# Minibinder variants against an IBB domain-containing protein from rosids

Target sequence: MVEIRKNRREESLQKKRREGLQPQQLSSSLHSSGLDKKAVWALGNVAGDSPRCRDLVLGNGALLPLLSQLNENAKLSMLRNATWTLSNFCRGKPQPPFDQVKPALPALARLIHSNDEEVLTDACWALSYLSDGTNDKIQAVIESGVCPRLVELLMHPSPSVLMPALRTVGNIVTGDDMQTQVVCSLAF

Starting binder: MRRVRILVIAKVDGHLLVMVKNNGYIYALDMRDDILYVFPSTVPFDDITREIIEDSRRRRRRRR

Predicted starting complex, target first:
Amino acid sequence: MVEIRKNRREESLQKKRREGLQPQQLSSSLHSSGLDKKAVWALGNVAGDSPRCRDLVLGNGALLPLLSQLNENAKLSMLRNATWTLSNFCRGKPQPPFDQVKPALPALARLIHSNDEEVLTDACWALSYLSDGTNDKIQAVIESGVCPRLVELLMHPSPSVLMPALRTVGNIVTGDDMQTQVVCSLAF
Amino acid sequence: MRRVRILVIAKVDGHLLVMVKNNGYIYALDMRDDILYVFPSTVPFDDITREIIEDSRRRRRRRR
């Protein structure tokens, strides 16, 4: 055995929260002129504070404005913050209501093609959260078309990307035989 | 797309292990304990499985 790597996701998330944005600083209506980079990061912190805070943010309709920032014209710093925030919208136990986060799947399918390691890492973590659970969740992840790219990412040189990609594949193979075969046929 | 040796799935002693060969290494994720193990690609998968299960048993004994 050459190395043991514990899941460092929680440590990475805590590092990004170090800037301590206060909840009251998120004063703008979510339906106003759109989200700037600081507002996106603040949403990520609020959602990361607890499942209750996450669900309040989701229930107030934050997902669609967040997804609108993930476009082809977005700067890398916005892509990084928005993907990180999106991962926090998907993370935690108890899990968010799946119907409230399922609309993120098309954006995640695009984000896992990014050349940026931070975007790839956070997008793969989000997928690992969305695929954790019942076969209906696994099916939605499969139907988003991510499996071919996830298998490619198993060859990524960074363990920071490889681990959540492998974790997502691991969740999918807990599904039924047909769901498992989707991944296995791509890996052979 | 890589061939047959890219992905290995093992269910042993209540663990689900998913393993991949990547650039001279085998990365083995223990889905139960959420630990990523790294081995030289020359180590047989059966030995990797055995080592991971033994490591899990050692960690539990030390908690006692």

All structures and binding changes here were predicted by a computational model, not measured.

## 1. Positions 4, 37 and 51

With V4->K, Y37->E and E51->Y, the modelled interface deteriorated. The binder's Y37 had packed against target M1 and I4, whereas glutamate lay against K6, and the new Y51 reached target I4 in a shifted pose. Losing the ring at 37 may have cost more than the new one returned. All three changes were dropped.

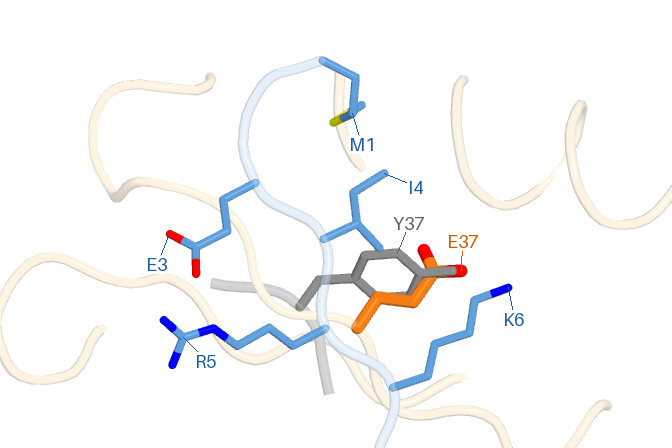
Y37->E near target M1, I4 and K6, with the old side chain gray, the new one orange and target residues blue. In every panel, a dashed line is a polar contact in that particular model; the text counts only contacts that most of the models share.

## 2. Positions 3, 7 and 34

R3->H, L7->K and D34->E made the modelled interface deteriorate sharply. Glutamate kept the salt bridge to target R167, and position 3 had no steady contact either way. Suspicion therefore fell on lysine, which gave up leucine's hydrophobic packing on target V169 and A187 as the pose moved.

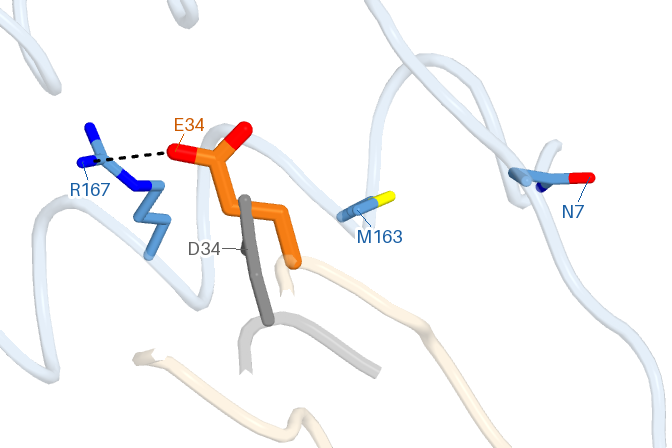
D34->E beside target M163 and R167.

## 3. Positions 4, 9, 20 and 37

A large deterioration of the modelled interface followed V4->F, I9->N, V20->M and Y37->R. Methionine packed against target L154 and L162, but N9 set a polar amide against target V173, and R37 lost target M1. The binder shifted, and its N22 lost hydrogen bonds to the backbone of target L154 and M155, which probably contributed.

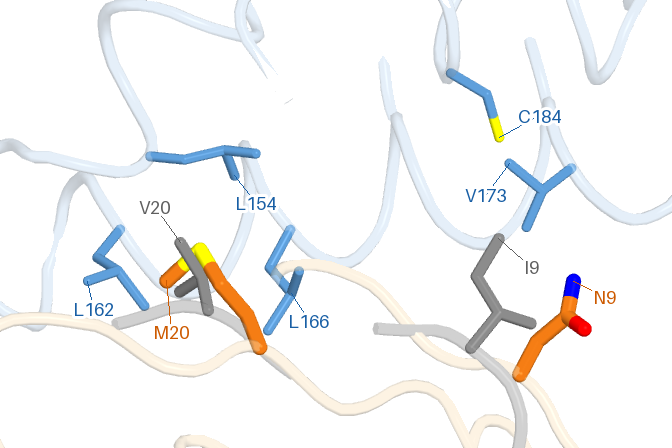
V20->M and I9->N with target L154, L162, L166 and V173.

## 4. Positions 3, 27 and 39

The variant with R3->E, Y27->D and F39->N deteriorated severely, and the model could not place it reliably. Binder Y27 had rested on target L162, and F39 on target M1. Small polar replacements plausibly left both hydrophobic side chains uncovered.

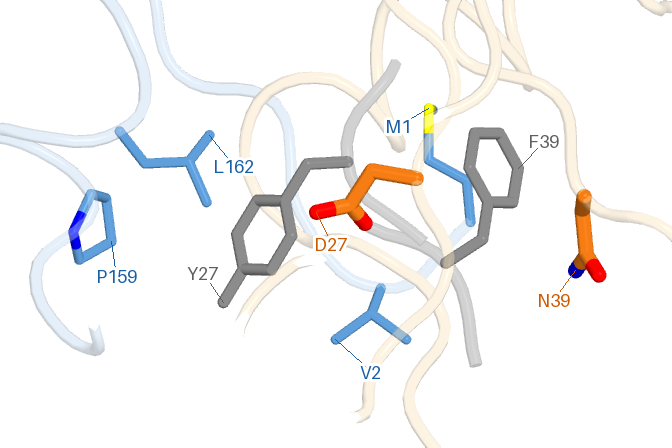
Y27->D and F39->N, laid onto the parent's pose, near target M1, V2, P159 and L162.

## 5. Positions 6, 22, 29 and 36

I6->Y, N22->Y, L29->T and L36->I also caused a marked deterioration in the modelled interface. The binder's N22 had hydrogen-bonded to the backbone of target L154, M155 and H156; tyrosine kept only the M155 bond. Y6 lost target A187, T29 lost target R167, and I36 lacked the backbone bond to target R5. The starting design remained the parent sequence.

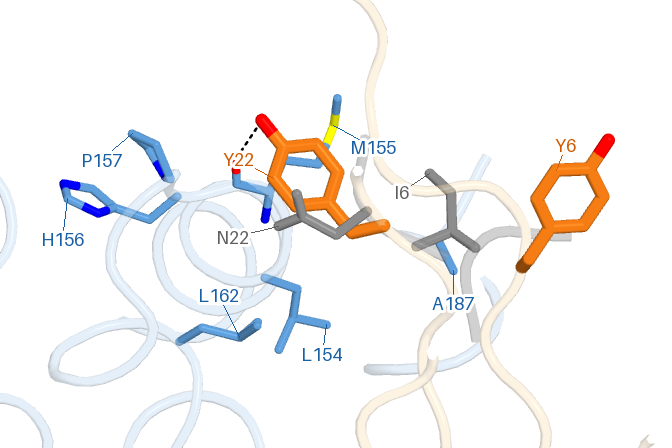
N22->Y and I6->Y with target L154, M155, H156 and A187.

## 6. Positions 23, 36 and 38

With N23->R, L36->E and V38->I, the modelled interface improved. Glutamate still packed on target M163 and added a salt bridge to target R167, already paired with binder D34. R23 reached target P157, while I38 packed on target E3, keeping the backbone bond there but losing the one to V2. The second salt bridge was an attractive explanation, though untested alone. This became the parent sequence.

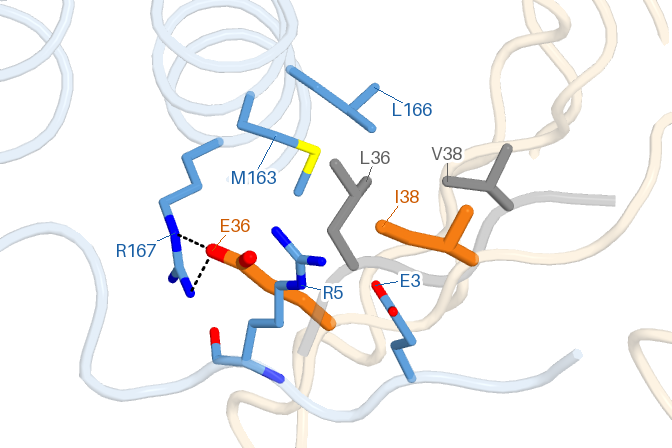
L36->E and V38->I beside target E3, R5, M163 and R167.

## 7. Positions 2, 4, 5 and 59

R2->I, V4->A, R5->G and R59->A left the modelled interface essentially unchanged. Position 2 lost its hydrogen bond to target Q181, position 5 its backbone bond to target A187, and alanine at 4 still touched target C184 and F188. The lost contacts apparently mattered little, and the parent was retained.

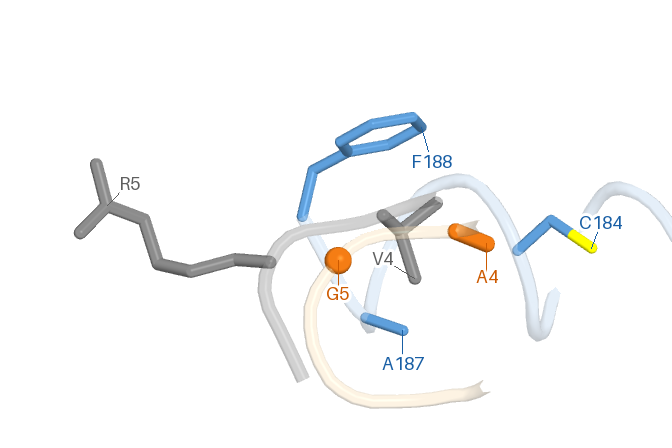
V4->A and R5->G near target C184, A187 and F188.

## 8. Positions 7, 18, 36 and 37

The modelled interface deteriorated greatly with L7->Q, V18->A, E36->L and Y37->M. Leucine at 36 gave up the salt bridge to target R167. Q7 lost target V169, A18 no longer reached target G170, and M37 only grazed target I4 and R5. The pose shifted, and any of these losses could have contributed.

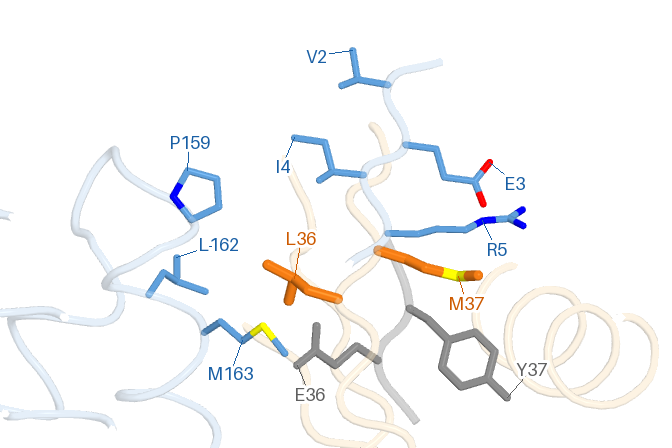
E36->L and Y37->M with target I4, R5, P159 and M163.

## 9. Positions 4, 6, 27 and 36

V4->L, I6->M, Y27->L and E36->Y brought a severe deterioration, leaving no dependable model of the complex. In the parent, Y27 had covered target P159, L162 and M163, and E36 had paired with target R167. Tyrosine could not supply that charge, but the actual cause remained unclear.

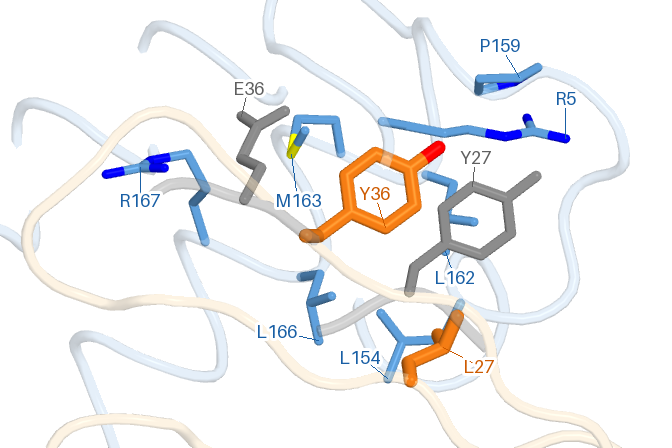
E36->Y and Y27->L near target P159, L162, M163 and R167.

## 10. Positions 22, 38 and 40

After N22->V, I38->D and P40->I, the modelled interface deteriorated drastically and the binder's placement was uncertain. Valine had no side-chain group to replace asparagine's hydrogen bonds to the target backbone. Aspartate at 38 would also have put a negative charge beside target E3.

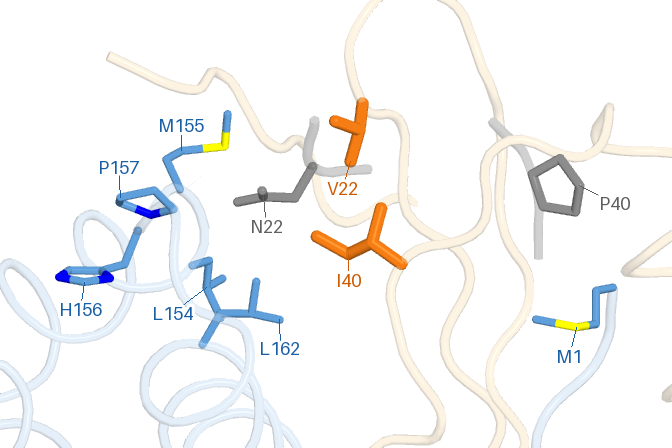
N22->V and P40->I, laid onto the parent's pose, with target M1, L154, M155 and H156.

## 11. Positions 2, 5, 6 and 16

R2->I, R5->G, I6->N and L16->T improved the modelled interface. N6 kept target M155 but released V151 and L154, and T16 kept target T174 but released V173. Meanwhile, binder K11 gained a hydrogen bond to the backbone of target V173, and binder M31 reached target T174.

Because the first two changes had appeared in the neutral variant 7, N6 or T16 seemed the likelier source. Perhaps the smaller threonine made room for K11. All four changes passed into the new parent sequence.

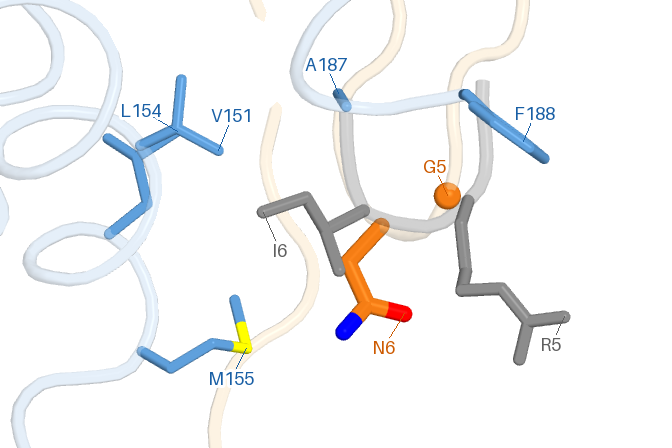
I6->N and R5->G with target V151, L154, M155, A187 and F188.

## 12. Positions 9, 21, 22 and 39

I9->F, K21->Y, N22->E and F39->I produced a steep deterioration, with no trustworthy predicted pose. Unlike asparagine, charged glutamate could not donate hydrogen bonds to backbone carbonyls around target L154 and H156. Phenylalanine may also have been too bulky where I9 had met target V173.

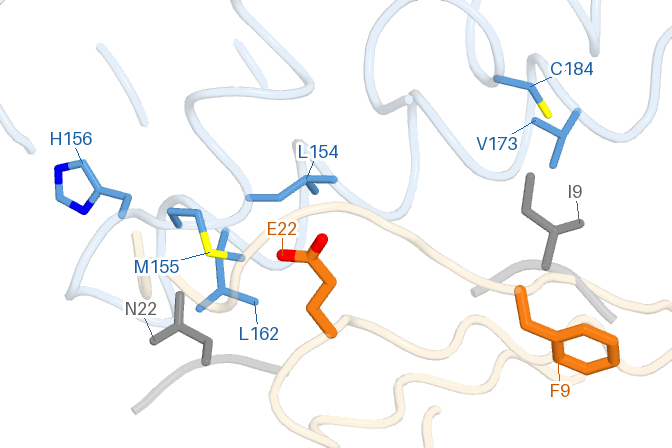
N22->E and I9->F, laid onto the parent's pose, near target L154, H156, L162 and V173.

## 13. Positions 11, 51 and 56

The modelled interface held about level with K11->R, E51->L and S56->A. Arginine preserved the bond to the backbone of target V173 and added one to target T180, without evident benefit. The two helix positions made no steady target contact before or after. The parent sequence stayed.

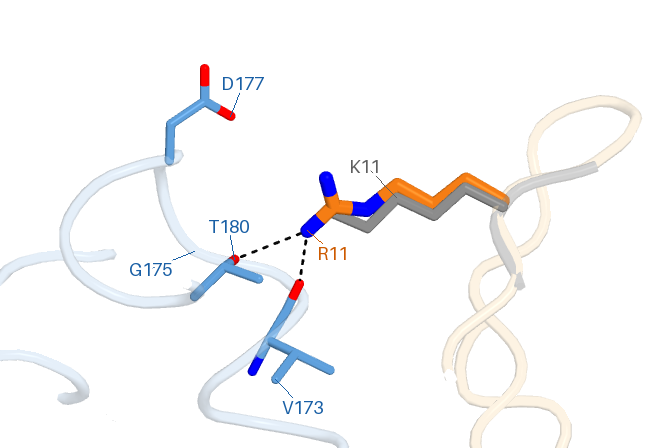
K11->R beside target V173 and T180.

## 14. Positions 9, 18 and 22

I9->Y, V18->F and N22->S led the modelled interface to deteriorate. F18 extended its packing to target V173, but Y9 lost that residue, and binder K11 lost its bond there. The shorter serine held the backbone of target L154 but not H156. The extra aromatic bulk may have displaced useful contacts.

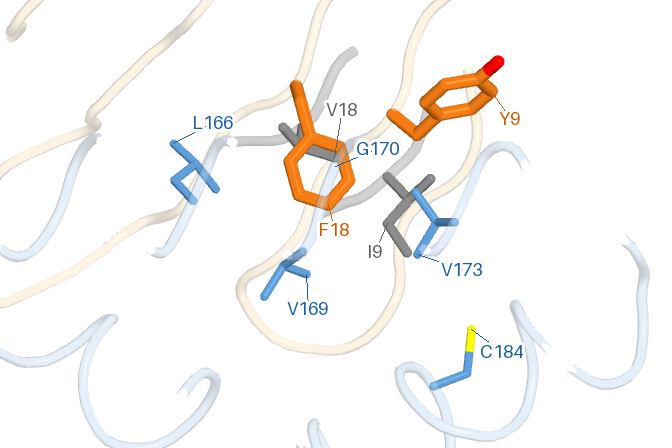
V18->F and I9->Y with target L166, G170 and V173.

## 15. Positions 6, 11, 23 and 27

With N6->D, K11->A, R23->Y and Y27->L, the modelled interface deteriorated substantially. D6 lost target M155, A11 lost the bond to target V173, and L27 traded target P159 for L166. Y23 preserved arginine's contacts, so the other three changes were the likelier causes.

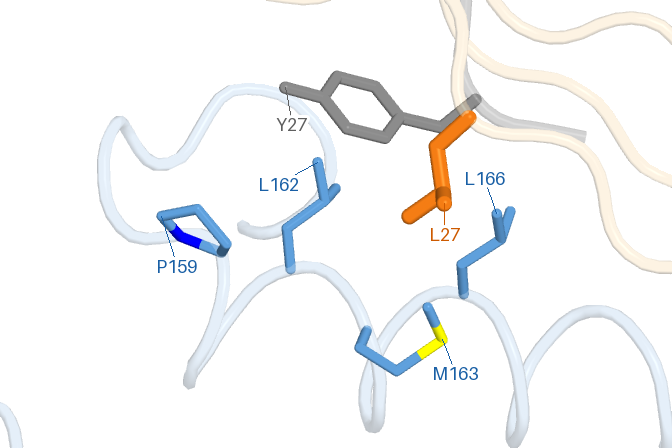
Y27->L against target P159, L162, M163 and L166.

## What the predictions favor

Variant 11, which included the changes from variant 6, was the best predicted design: MIRVGNLVIAKVDGHTLVMVKNRGYIYALDMRDDIEYIFPSTVPFDDITREIIEDSRRRRRRRR

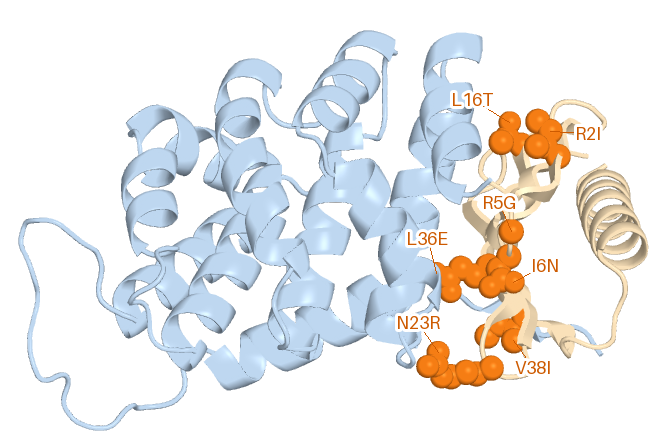
The final complex, with the target pale blue, the binder pale orange and side chains differing from the start as orange spheres.

Since changes always came in groups, individual preferences remained inferences. The predictions favored a hydrophobic binder sheet against the target's helices: L7 on L154 and V169, I9 on V173, V18, V20 and L29 around L166, and aromatic Y27 across P159, L162 and M163. Binder E36 and I38 paired backbone to backbone with target R5 and E3, while aromatic Y37 and F39 covered target I4 and V2.

The favored polar contacts were acidic binder residues at 34 and 36 for target R167, asparagine at 22 for the backbone of target L154 and H156, and lysine or arginine at 11 for the backbone of target V173. The best design also had small polar residues at 6 and 16, and arginine at 23 against target P157.

The predictions argued against polar residues at binder position 7, aromatic bulk at 9, and replacing N22, Y27, E36 or Y37, since every variant that did any of these deteriorated.